The binder covered a largely helical surface of a bacterial Lin1244/Lin1753-like N-terminal domain-containing protein, where leucines and phenylalanines form a hydrophobic patch bordered by loops and charged side chains. All structures and binding outcomes described here were computed, not measured.

Target sequence: MIKKKIIDKERIRRIDGGFAFIPHRFLTGGFVNDLSPDQLLLYFFLILAADRFGLSFYSYDKICTLLEMSLDQYVEARCALIKKELIAFDGTLFQVLALPQPPKKSNHQQPHPLDQIAQNMFKEVAS

Starting minibinder, 64 residues: GLSFEELFRELKSRGPRNALFAMLDLMEEFAEEYKRTGDKETFEEFLKEAMKMLREFLEELKRS

Backbone model:
């Protein structure tokens, strides 16, 4: 029996209520442009499979079957997501990490109009 | 209610961008149901179909 543990204590994802949640900021904040379709598919799958702390377990056979990826495609996507600090993997468990800071290196604390627009879009889709 | 196949057909008729957002919301609802019930098989059957659709939409978005 696999026991879940936090892999990266500094990058714990925060979701109220323990529900799976695809961050709207990820979709609208330019992160999609940096990832291939395979990388996005793996990332979205791990978000959906994860508990409220971002933890999940799936064997490579199951992931490759569910996502229709070859082993090479899966390994490459996994490595890319780890390299970009979107997930951690310890050989058994996945952890979806808190999103890294936006590409802007300065003035990231200032409100961004796109963040407000994304927030409004998210409310409308939820209805 | 609507079956999964009817919902899937409805999502495709909305066009790529609107369908992507609606599909991700639907996938989140199925994931929440799985975590509530433990019905992993239903979740994984849904995921297999949904991920095919999602791949197509992501490839379309990357082309534009």
């Amino acid at each position: 029996m696999i026991k879940k543990k936090i892999i990266d204590k500094e990058r714990i994802r925060r979701i109220d209520g323990g529900f799976a949640f695809i961050p709207h900021r990820f979709l609208t904040g330019g992160f999609v442009n940096d990832l291939s379709p395979d990388q996005l598919l793996l990332y979205f799958f791990l978000i959906l499979a994860a508990d409220r702390f971002g933890l999940s377990f799936y064997s490579y056979d199951k992931i490759c079957t569910l996502l229709e990826m070859s082993l090479d495609q899966y390994v490459e996507a996994r490595c890319a997501l780890i390299k970009k600090e979107l997930i951690a993997f310890d050989g058994t468990l996945f952890q979806v990490l808190a999103l890294p800071q936006p590409p802007k290196k300065s003035n990231h604390q200032q409100p961004h109009p796109l963040d407000q627009i994304a927030q409004n879009m998210f409310k409308e889709v939820a209805s | 209610g609507l079956s999964f196949e009817e919902l899937f057909r409805e999502l495709k008729s909305r066009g790529p961008r609107n369908a992507l957002f609606a599909m991700l919301d639907l996938m989140e609802e199925f994931a929440e149901e799985y975590k509530r019930t433990g019905d992993k098989e239903t979740f994984e059957e849904f995921l297999k179909e949904a991920m095919k659709m999602l791949r197509e939409f992501l490839e379309e978005l990357k082309r534009s």

The binder laid helices 2 and 3 across this patch. Each mutant was made from, and compared with, the best design so far, called the incumbent. Residues belong to the binder unless labelled as the target's.

## Mutant 1: positions 12 and 37

With Lys12Ala and Thr37Gln, predicted association was favored over the starting design, and this mutant became the incumbent. Neither position, in helices 1 and 2 respectively, touched the target steadily before or after. Lys48 newly met target Leu66, but the contacts offered no direct explanation.

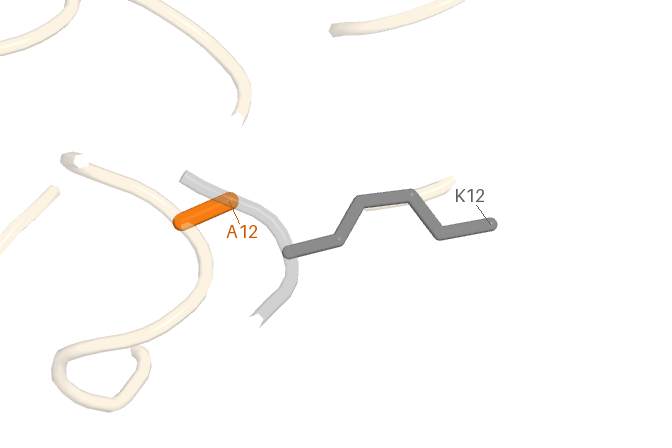
Lys12Ala, with the old side chain gray and the new orange; target residues, blue in other close-ups, are too distant to appear. Each close-up shows one of several predicted models, with close polar atoms joined by dashes; the text goes by what most predictions agree on, which may be fewer bonds.

## Mutant 2: positions 21 and 55

For Phe21Met with Arg55Asp, predicted binding deteriorated sharply, and no reliable pose emerged. Phe21 had rested against target His24, Leu27 and Phe122. Arg55 had formed a salt bridge with target Asp38 and a hydrogen bond to the target's Leu67 backbone. Aspartate would plausibly repel that acidic partner, though either replacement could have contributed.

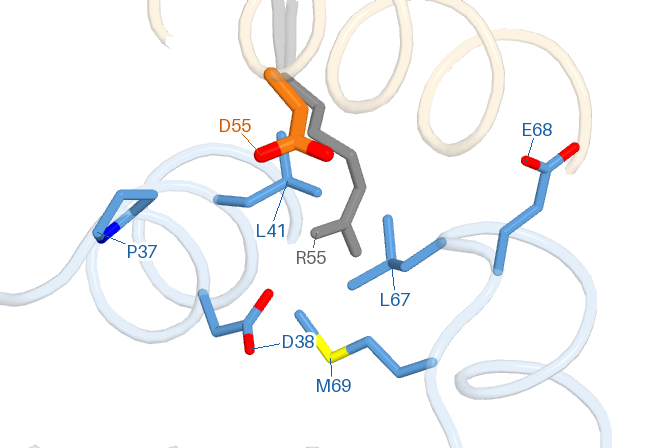
Arg55Asp near target Asp38, Leu41 and Leu67.

## Mutant 3: positions 24, 32 and 44

With Leu24Tyr, Glu32Ala and Glu44Ala, the modelled grip loosened greatly, and the binder could not be placed with confidence. Glu32 had lacked a steady partner, but Leu24 had nestled against target Ile22 and Phe44, and Glu44 had bonded to target Tyr58 and Lys62. Crowding by tyrosine and loss of those polar bonds were both plausible causes.

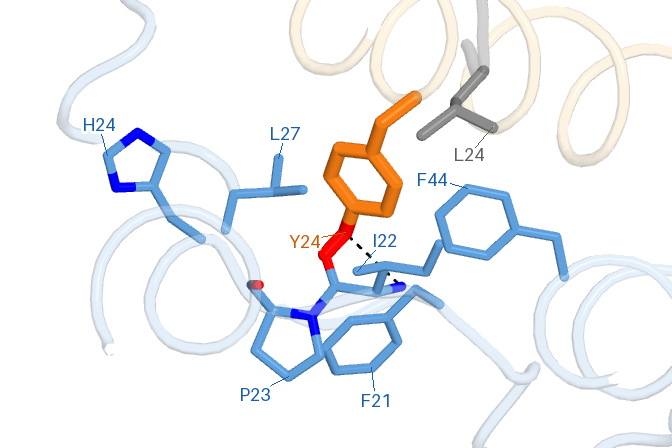
Leu24Tyr among target Ile22, Leu27 and Phe44.

## Mutant 4: positions 17 and 54

Arg17Val and Leu54Phe were predicted to leave the binder holding less tightly. Position 17 still touched target Leu114, and position 54 target Leu41 and Phe44. However, Lys48, Lys52 and Leu58 lost contacts, suggesting that the larger ring disturbed the seating of helix 3.

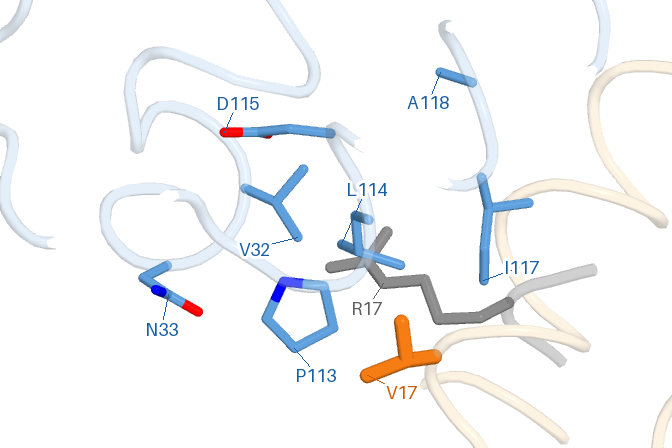
Arg17Val near target Val32, Asn33 and Leu114.

## Mutant 5: positions 48 and 55

The consequence of Lys48Trp with Arg55Met was far worse computed binding, without a trustworthy pose. Lys48 had leaned on target Leu66. Methionine cannot reproduce arginine's salt bridge to target Asp38, so losing Arg55 was again a suspect, although the bulky tryptophan could have shared the blame.

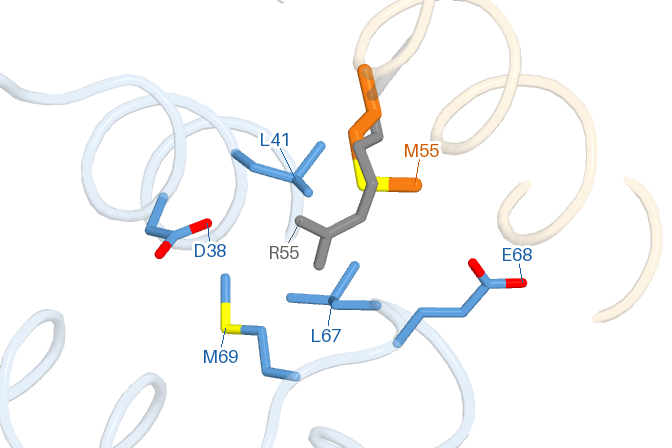
Arg55Met beside target Asp38, Leu41 and Leu67.

## Mutant 6: positions 26, 28 and 29

For the binder carrying Leu26Ala, Glu28Met and Glu29Arg, predicted association was on par with the incumbent, which stayed. Met28 gave up glutamate's hydrogen bond to the target's Phe21 backbone but reached target Ile47 and Leu48. Arg29 found target Phe19 and Phe122, and Ala26 grazed the latter. New packing perhaps just offset the lost bond.

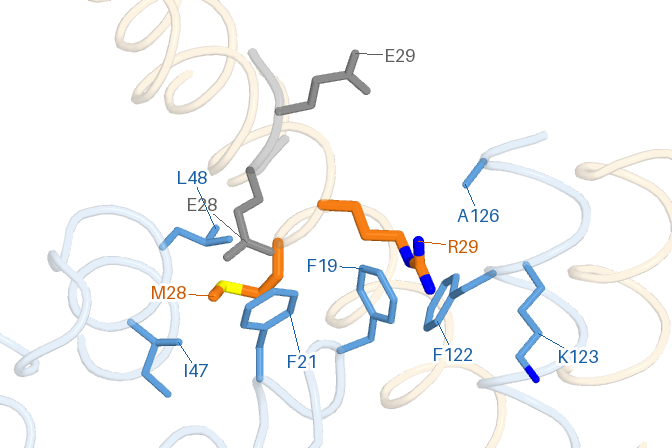
Glu28Met and Glu29Arg with target Phe19, Phe21, Leu48 and Phe122.

## Mutant 7: positions 26, 28 and 58

With Leu26Ala, Glu28Met and Leu58Ile, modelled binding persisted essentially unchanged, and nothing was carried forward. Met28 again traded a hydrogen bond for hydrophobic contact, while Ala26 had no lasting partner. Ile58 kept leucine's neighbours and added target Pro37, but Lys52 lost its salt bridge to target Glu68.

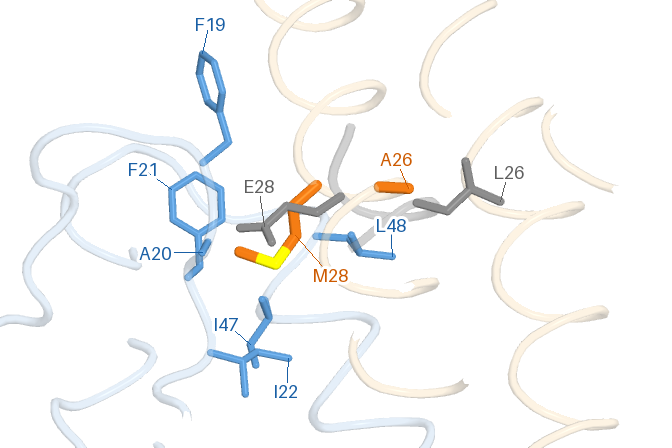
Glu28Met and Leu26Ala with target Phe21, Ile22, Ile47 and Leu48.

## Mutant 8: positions 2, 17 and 28

With Leu2Pro, Arg17Met and Glu28Gln, the predicted grip tightened, giving a new incumbent. Position 2, in a loop, stayed off the interface. Position 17 switched from target Leu114 to target Leu27 and Val32, hydrophobic partners suited to methionine. Gln28 lost the backbone hydrogen bond but added target Leu48, and Leu20 settled onto target Leu27 and Phe44. Shedding charge may have seated helix 2 better, though no replacement was tested alone.

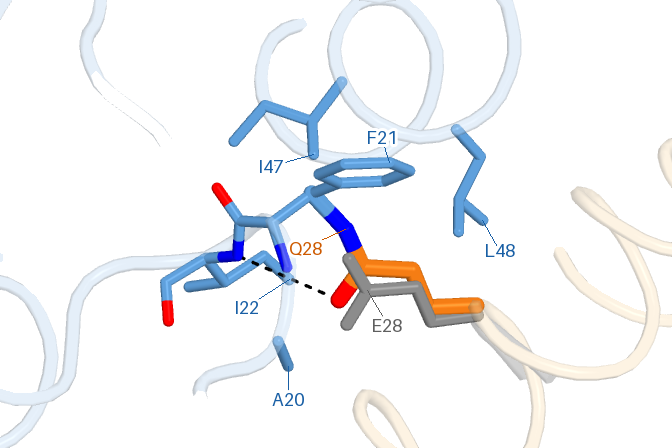
Glu28Gln beside target Ala20, Phe21 and Leu48.

## Mutant 9: positions 11 and 17

Leu11Thr and Met17Arg were expected to leave the binder less tightly bound. Position 11 made no steady contact in either form. Arginine abandoned target Leu27 and Val32, only brushing target Leu114 and Ile117, while Leu20 lost target Phe44. This fitted a preference for methionine, although threonine might also have destabilized helix 1.

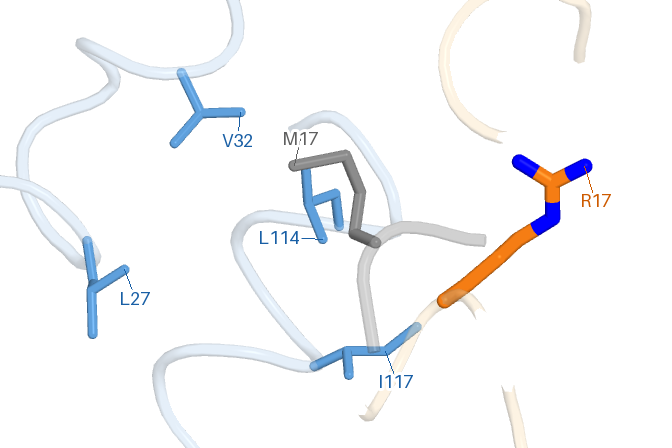
Met17Arg with target Leu27, Val32, Leu114 and Ile117.

## Mutant 10: positions 43 and 44

Under Phe43Asp and Glu44Leu, computed binding worsened greatly. In helix 3, Leu44 forfeited the salt bridge to target Lys62 and merely skimmed target Tyr58 and Leu66. Asp43 lost phenylalanine's light touch on target Leu48, Ala49 and Tyr58. The pair probably put charge and hydrophobicity where each was poorly accommodated.

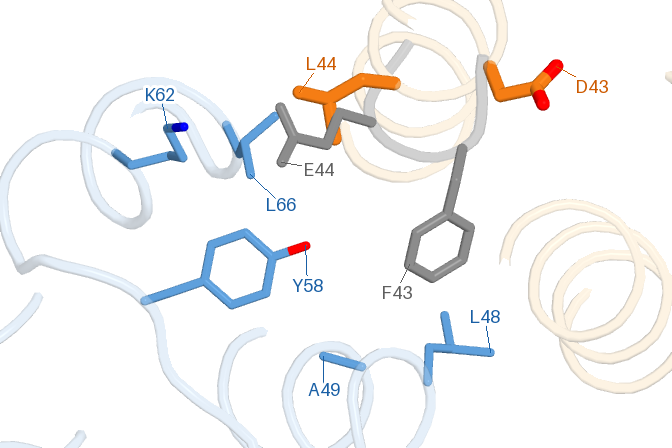
Glu44Leu and Phe43Asp near target Leu48, Tyr58 and Lys62.

## Mutant 11: positions 18, 28 and 54

For the binder carrying Asn18Ala, Gln28Tyr and Leu54Val, predicted association was disfavored relative to the incumbent. Ala18 picked up target Met121, and Tyr28 kept glutamine's partners. The shorter Val54 touched target Leu41 instead of target Phe44, and Leu20 lost target Leu27, so poorer coverage of the patch may have mattered.

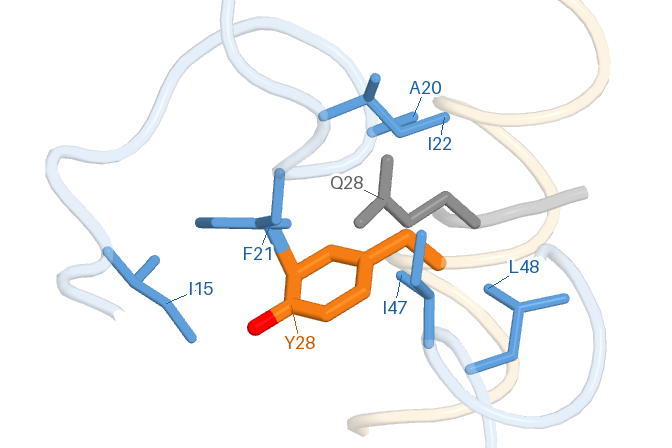
Gln28Tyr beside target Ala20, Phe21 and Leu48.

## Mutant 12: positions 25, 48 and 61

For Asp25Gly, Lys48Ile and Leu61Ser, modelled binding deteriorated and the binder shifted. Ile48 lay more firmly against target Leu66, but positions 25 and 61 lost faint contacts with target Ala20 and Val32. Leu20, Gln28 and Met51 also lost packing. Glycine and serine favor helices less than the residues they replaced, which may have loosened the scaffold.

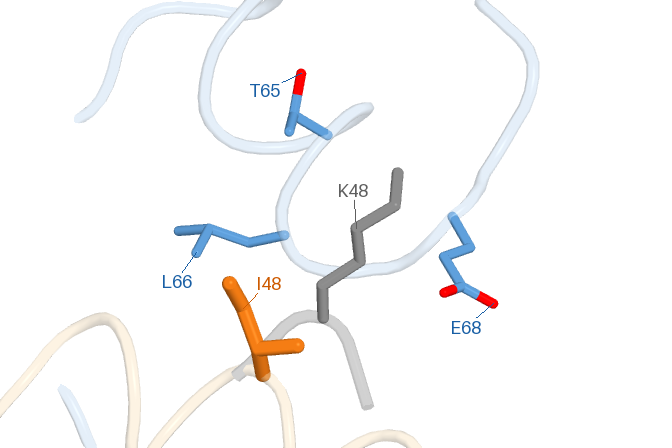
Lys48Ile near target Thr65, Leu66 and Glu68.

## Mutant 13: positions 20, 28 and 35

With Leu20Val, Gln28His and Lys35Arg, the computed grip loosened drastically and the pose moved. Val20 no longer reached target Leu27, and His28 retained only target Phe21. Arg35 kept the hydrogen bond to the target's backbone at Leu48 but lost that at Ala50. These losses along helix 2 probably added up.

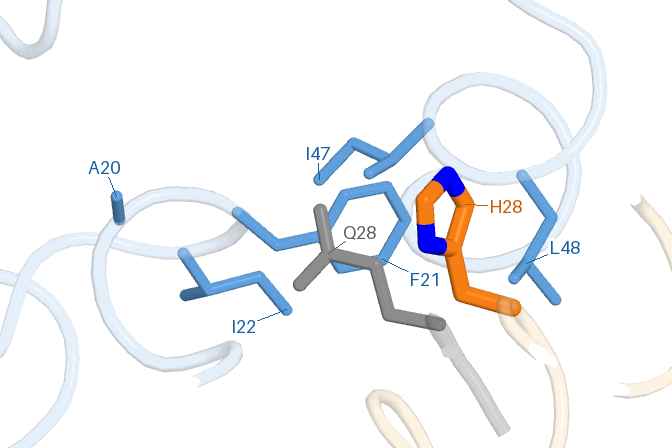
Gln28His with target Ala20, Phe21 and Leu48.

## Mutant 14: positions 32 and 43

Glu32His and Phe43Tyr were predicted to weaken the binder's hold. Position 32 moved from target Phe21 to target Phe19, while Tyr43 made the same glancing contacts as phenylalanine. The cost may have been indirect, since Lys35 lost its bond to target Ala50 and Leu47 came away from target Leu48.

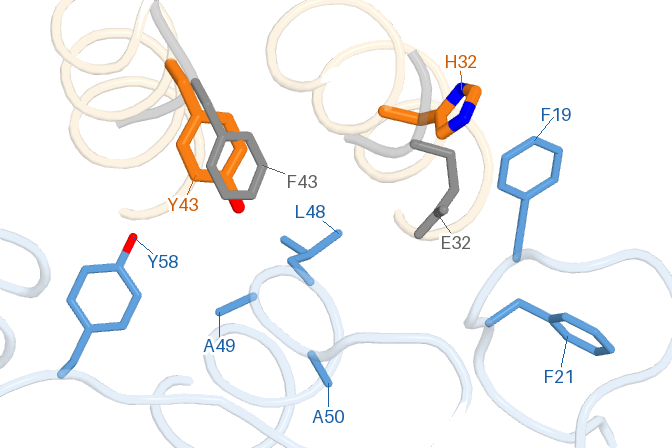
Phe43Tyr and Glu32His with target Phe19, Phe21, Ala49 and Tyr58.

## Mutant 15: positions 21, 52 and 58

The result of Phe21Glu, Lys52Arg and Leu58Ile was improved predicted binding, and all were carried forward. Glu21 still lay against target Leu27 and now hydrogen-bonded to target His24. Arg52 lost lysine's salt bridge to target Glu68, while Ile58 added target Pro37. Because Leu58Ile had also appeared in a neutral mutant, the new hydrogen bond was an attractive but unproven explanation.

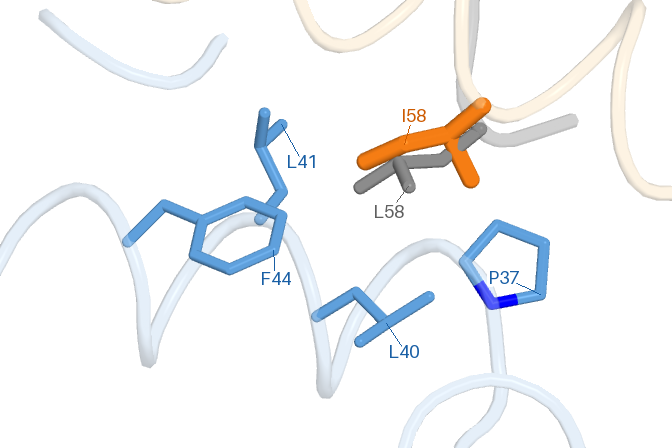
Leu58Ile with target Pro37, Leu40 and Phe44, the old binder overlaid on the new pose.

## Mutant 16: positions 7, 13 and 27

With Leu7Val, Ser13Pro and Met27Phe, the modelled interface bound much as before, and the incumbent stayed. The pose shifted, but both helix 1 positions remained without steady target contact. Phe27 rested on target Leu48 as methionine had, suggesting that either hydrophobic side chain could serve.

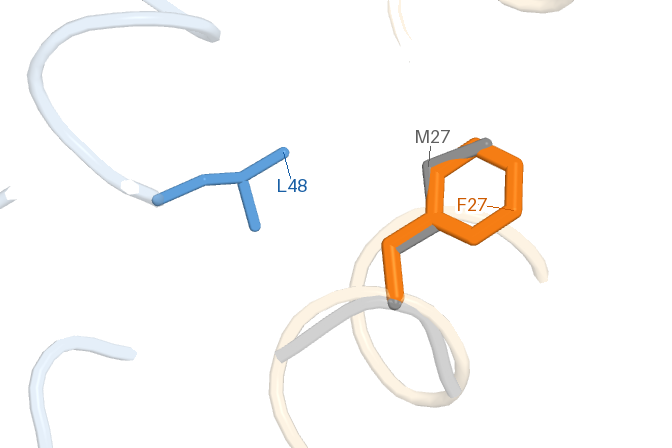
Met27Phe beside target Leu48, the old binder overlaid on the new pose.

## Mutant 17: positions 17 and 25

For the binder carrying Met17Arg and Asp25Glu, predicted association was disfavored. Arg17 exchanged packing on target Val32 for a hydrogen bond to target Asn33, and Glu25 gained target Phe21. As with the earlier return to arginine, Leu20 lost target Phe44, which may have outweighed the added contacts.

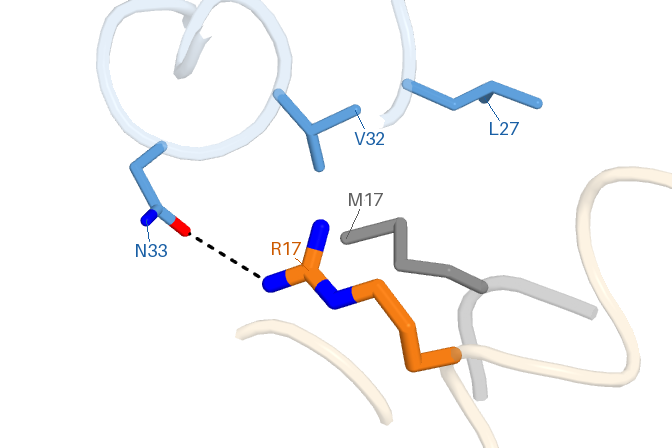
Met17Arg near target Leu27, Val32 and Asn33.

## Mutant 18: positions 21 and 24

For Glu21Phe with Leu24Phe, computed binding deteriorated. Position 21 lost its hydrogen bond to target His24. Phe24 kept leucine's partners and added target Ile47 and Leu48, yet the binder moved and Leu20 left target Leu27. Like tyrosine earlier, a ring at position 24 may have been too bulky.

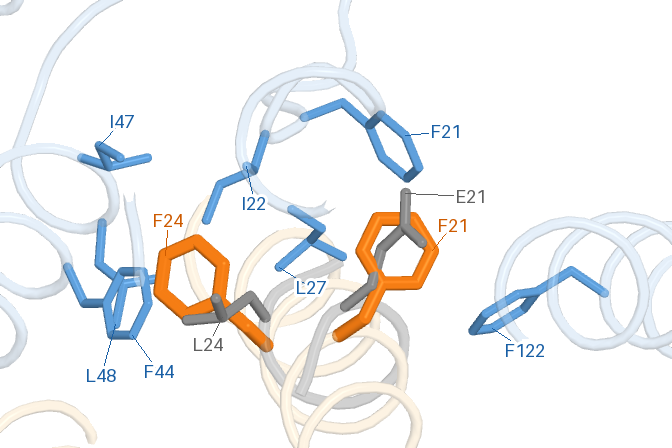
Leu24Phe and Glu21Phe with target Ile22, Leu27 and Phe44, the old binder overlaid on the new pose.

## Mutant 19: positions 31 and 32

With Ala31Gly and Glu32Arg, the predicted grip loosened greatly and the binder changed position. Only slight contacts with target Leu48 and Ala50 disappeared, too little to explain the drop. Glycine may have destabilized helix 2, or the charge reversal may have been unfavorable.

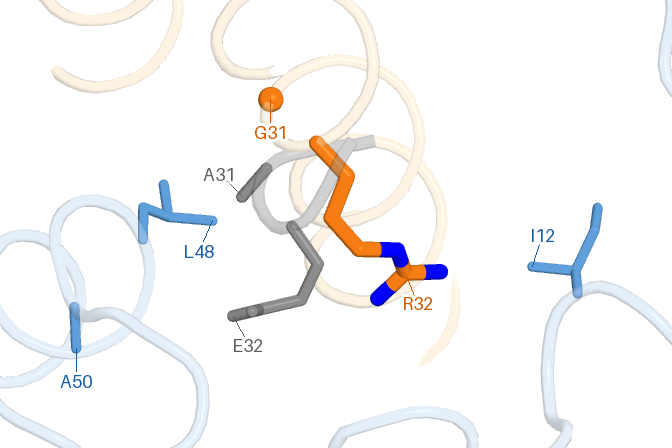
Glu32Arg and Ala31Gly near target Ile12, Leu48 and Ala50.

## What this target wants

Mutant 15 was the best design overall, with a confidently modelled interface and far better predicted binding than the start. It carried Leu2Pro, Lys12Ala, Arg17Met, Phe21Glu, Glu28Gln, Thr37Gln, Lys52Arg and Leu58Ile.

Final sequence: GPSFEELFRELASRGPMNALEAMLDLMQEFAEEYKRQGDKETFEEFLKEAMRMLREFIEELKRS

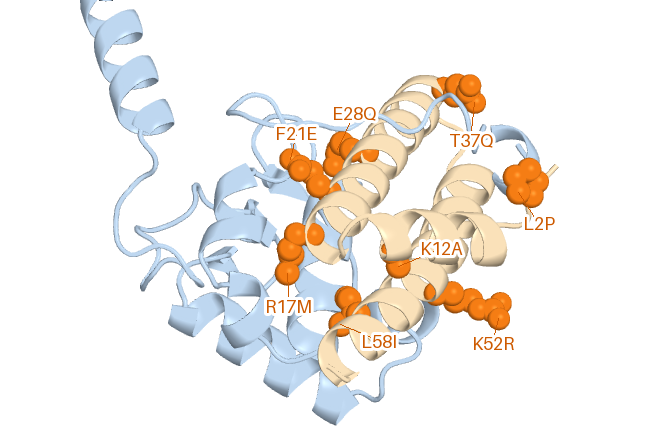
The final complex, with the target pale blue, the binder pale orange and side chains that differ from the start as orange spheres.

Because replacements always came in groups, preferences at single positions remain inferences. The predictions favored nonaromatic hydrophobic side chains over the central patch. On helix 2, Met17, Leu20 and Leu24 covered target Ile22, Leu27, Val32 and Phe44. On helix 3, Leu47, Met51, Leu54 and Ile58 followed the target's helix from Pro37 to Leu48. Position 27 accepted methionine or phenylalanine.

Around that centre, the predictions favored Gln28 against target Phe21 and Leu48, along with matched polar partners: Glu21 for target His24, Glu44 for target Lys62, Arg55 for target Asp38, and the binder's Lys35 and Lys62 for the target's backbone. They disfavored designs that removed Arg55 or Glu44, put an aromatic ring at 24 or 28, restored arginine at 17, or introduced glycine into helix 2.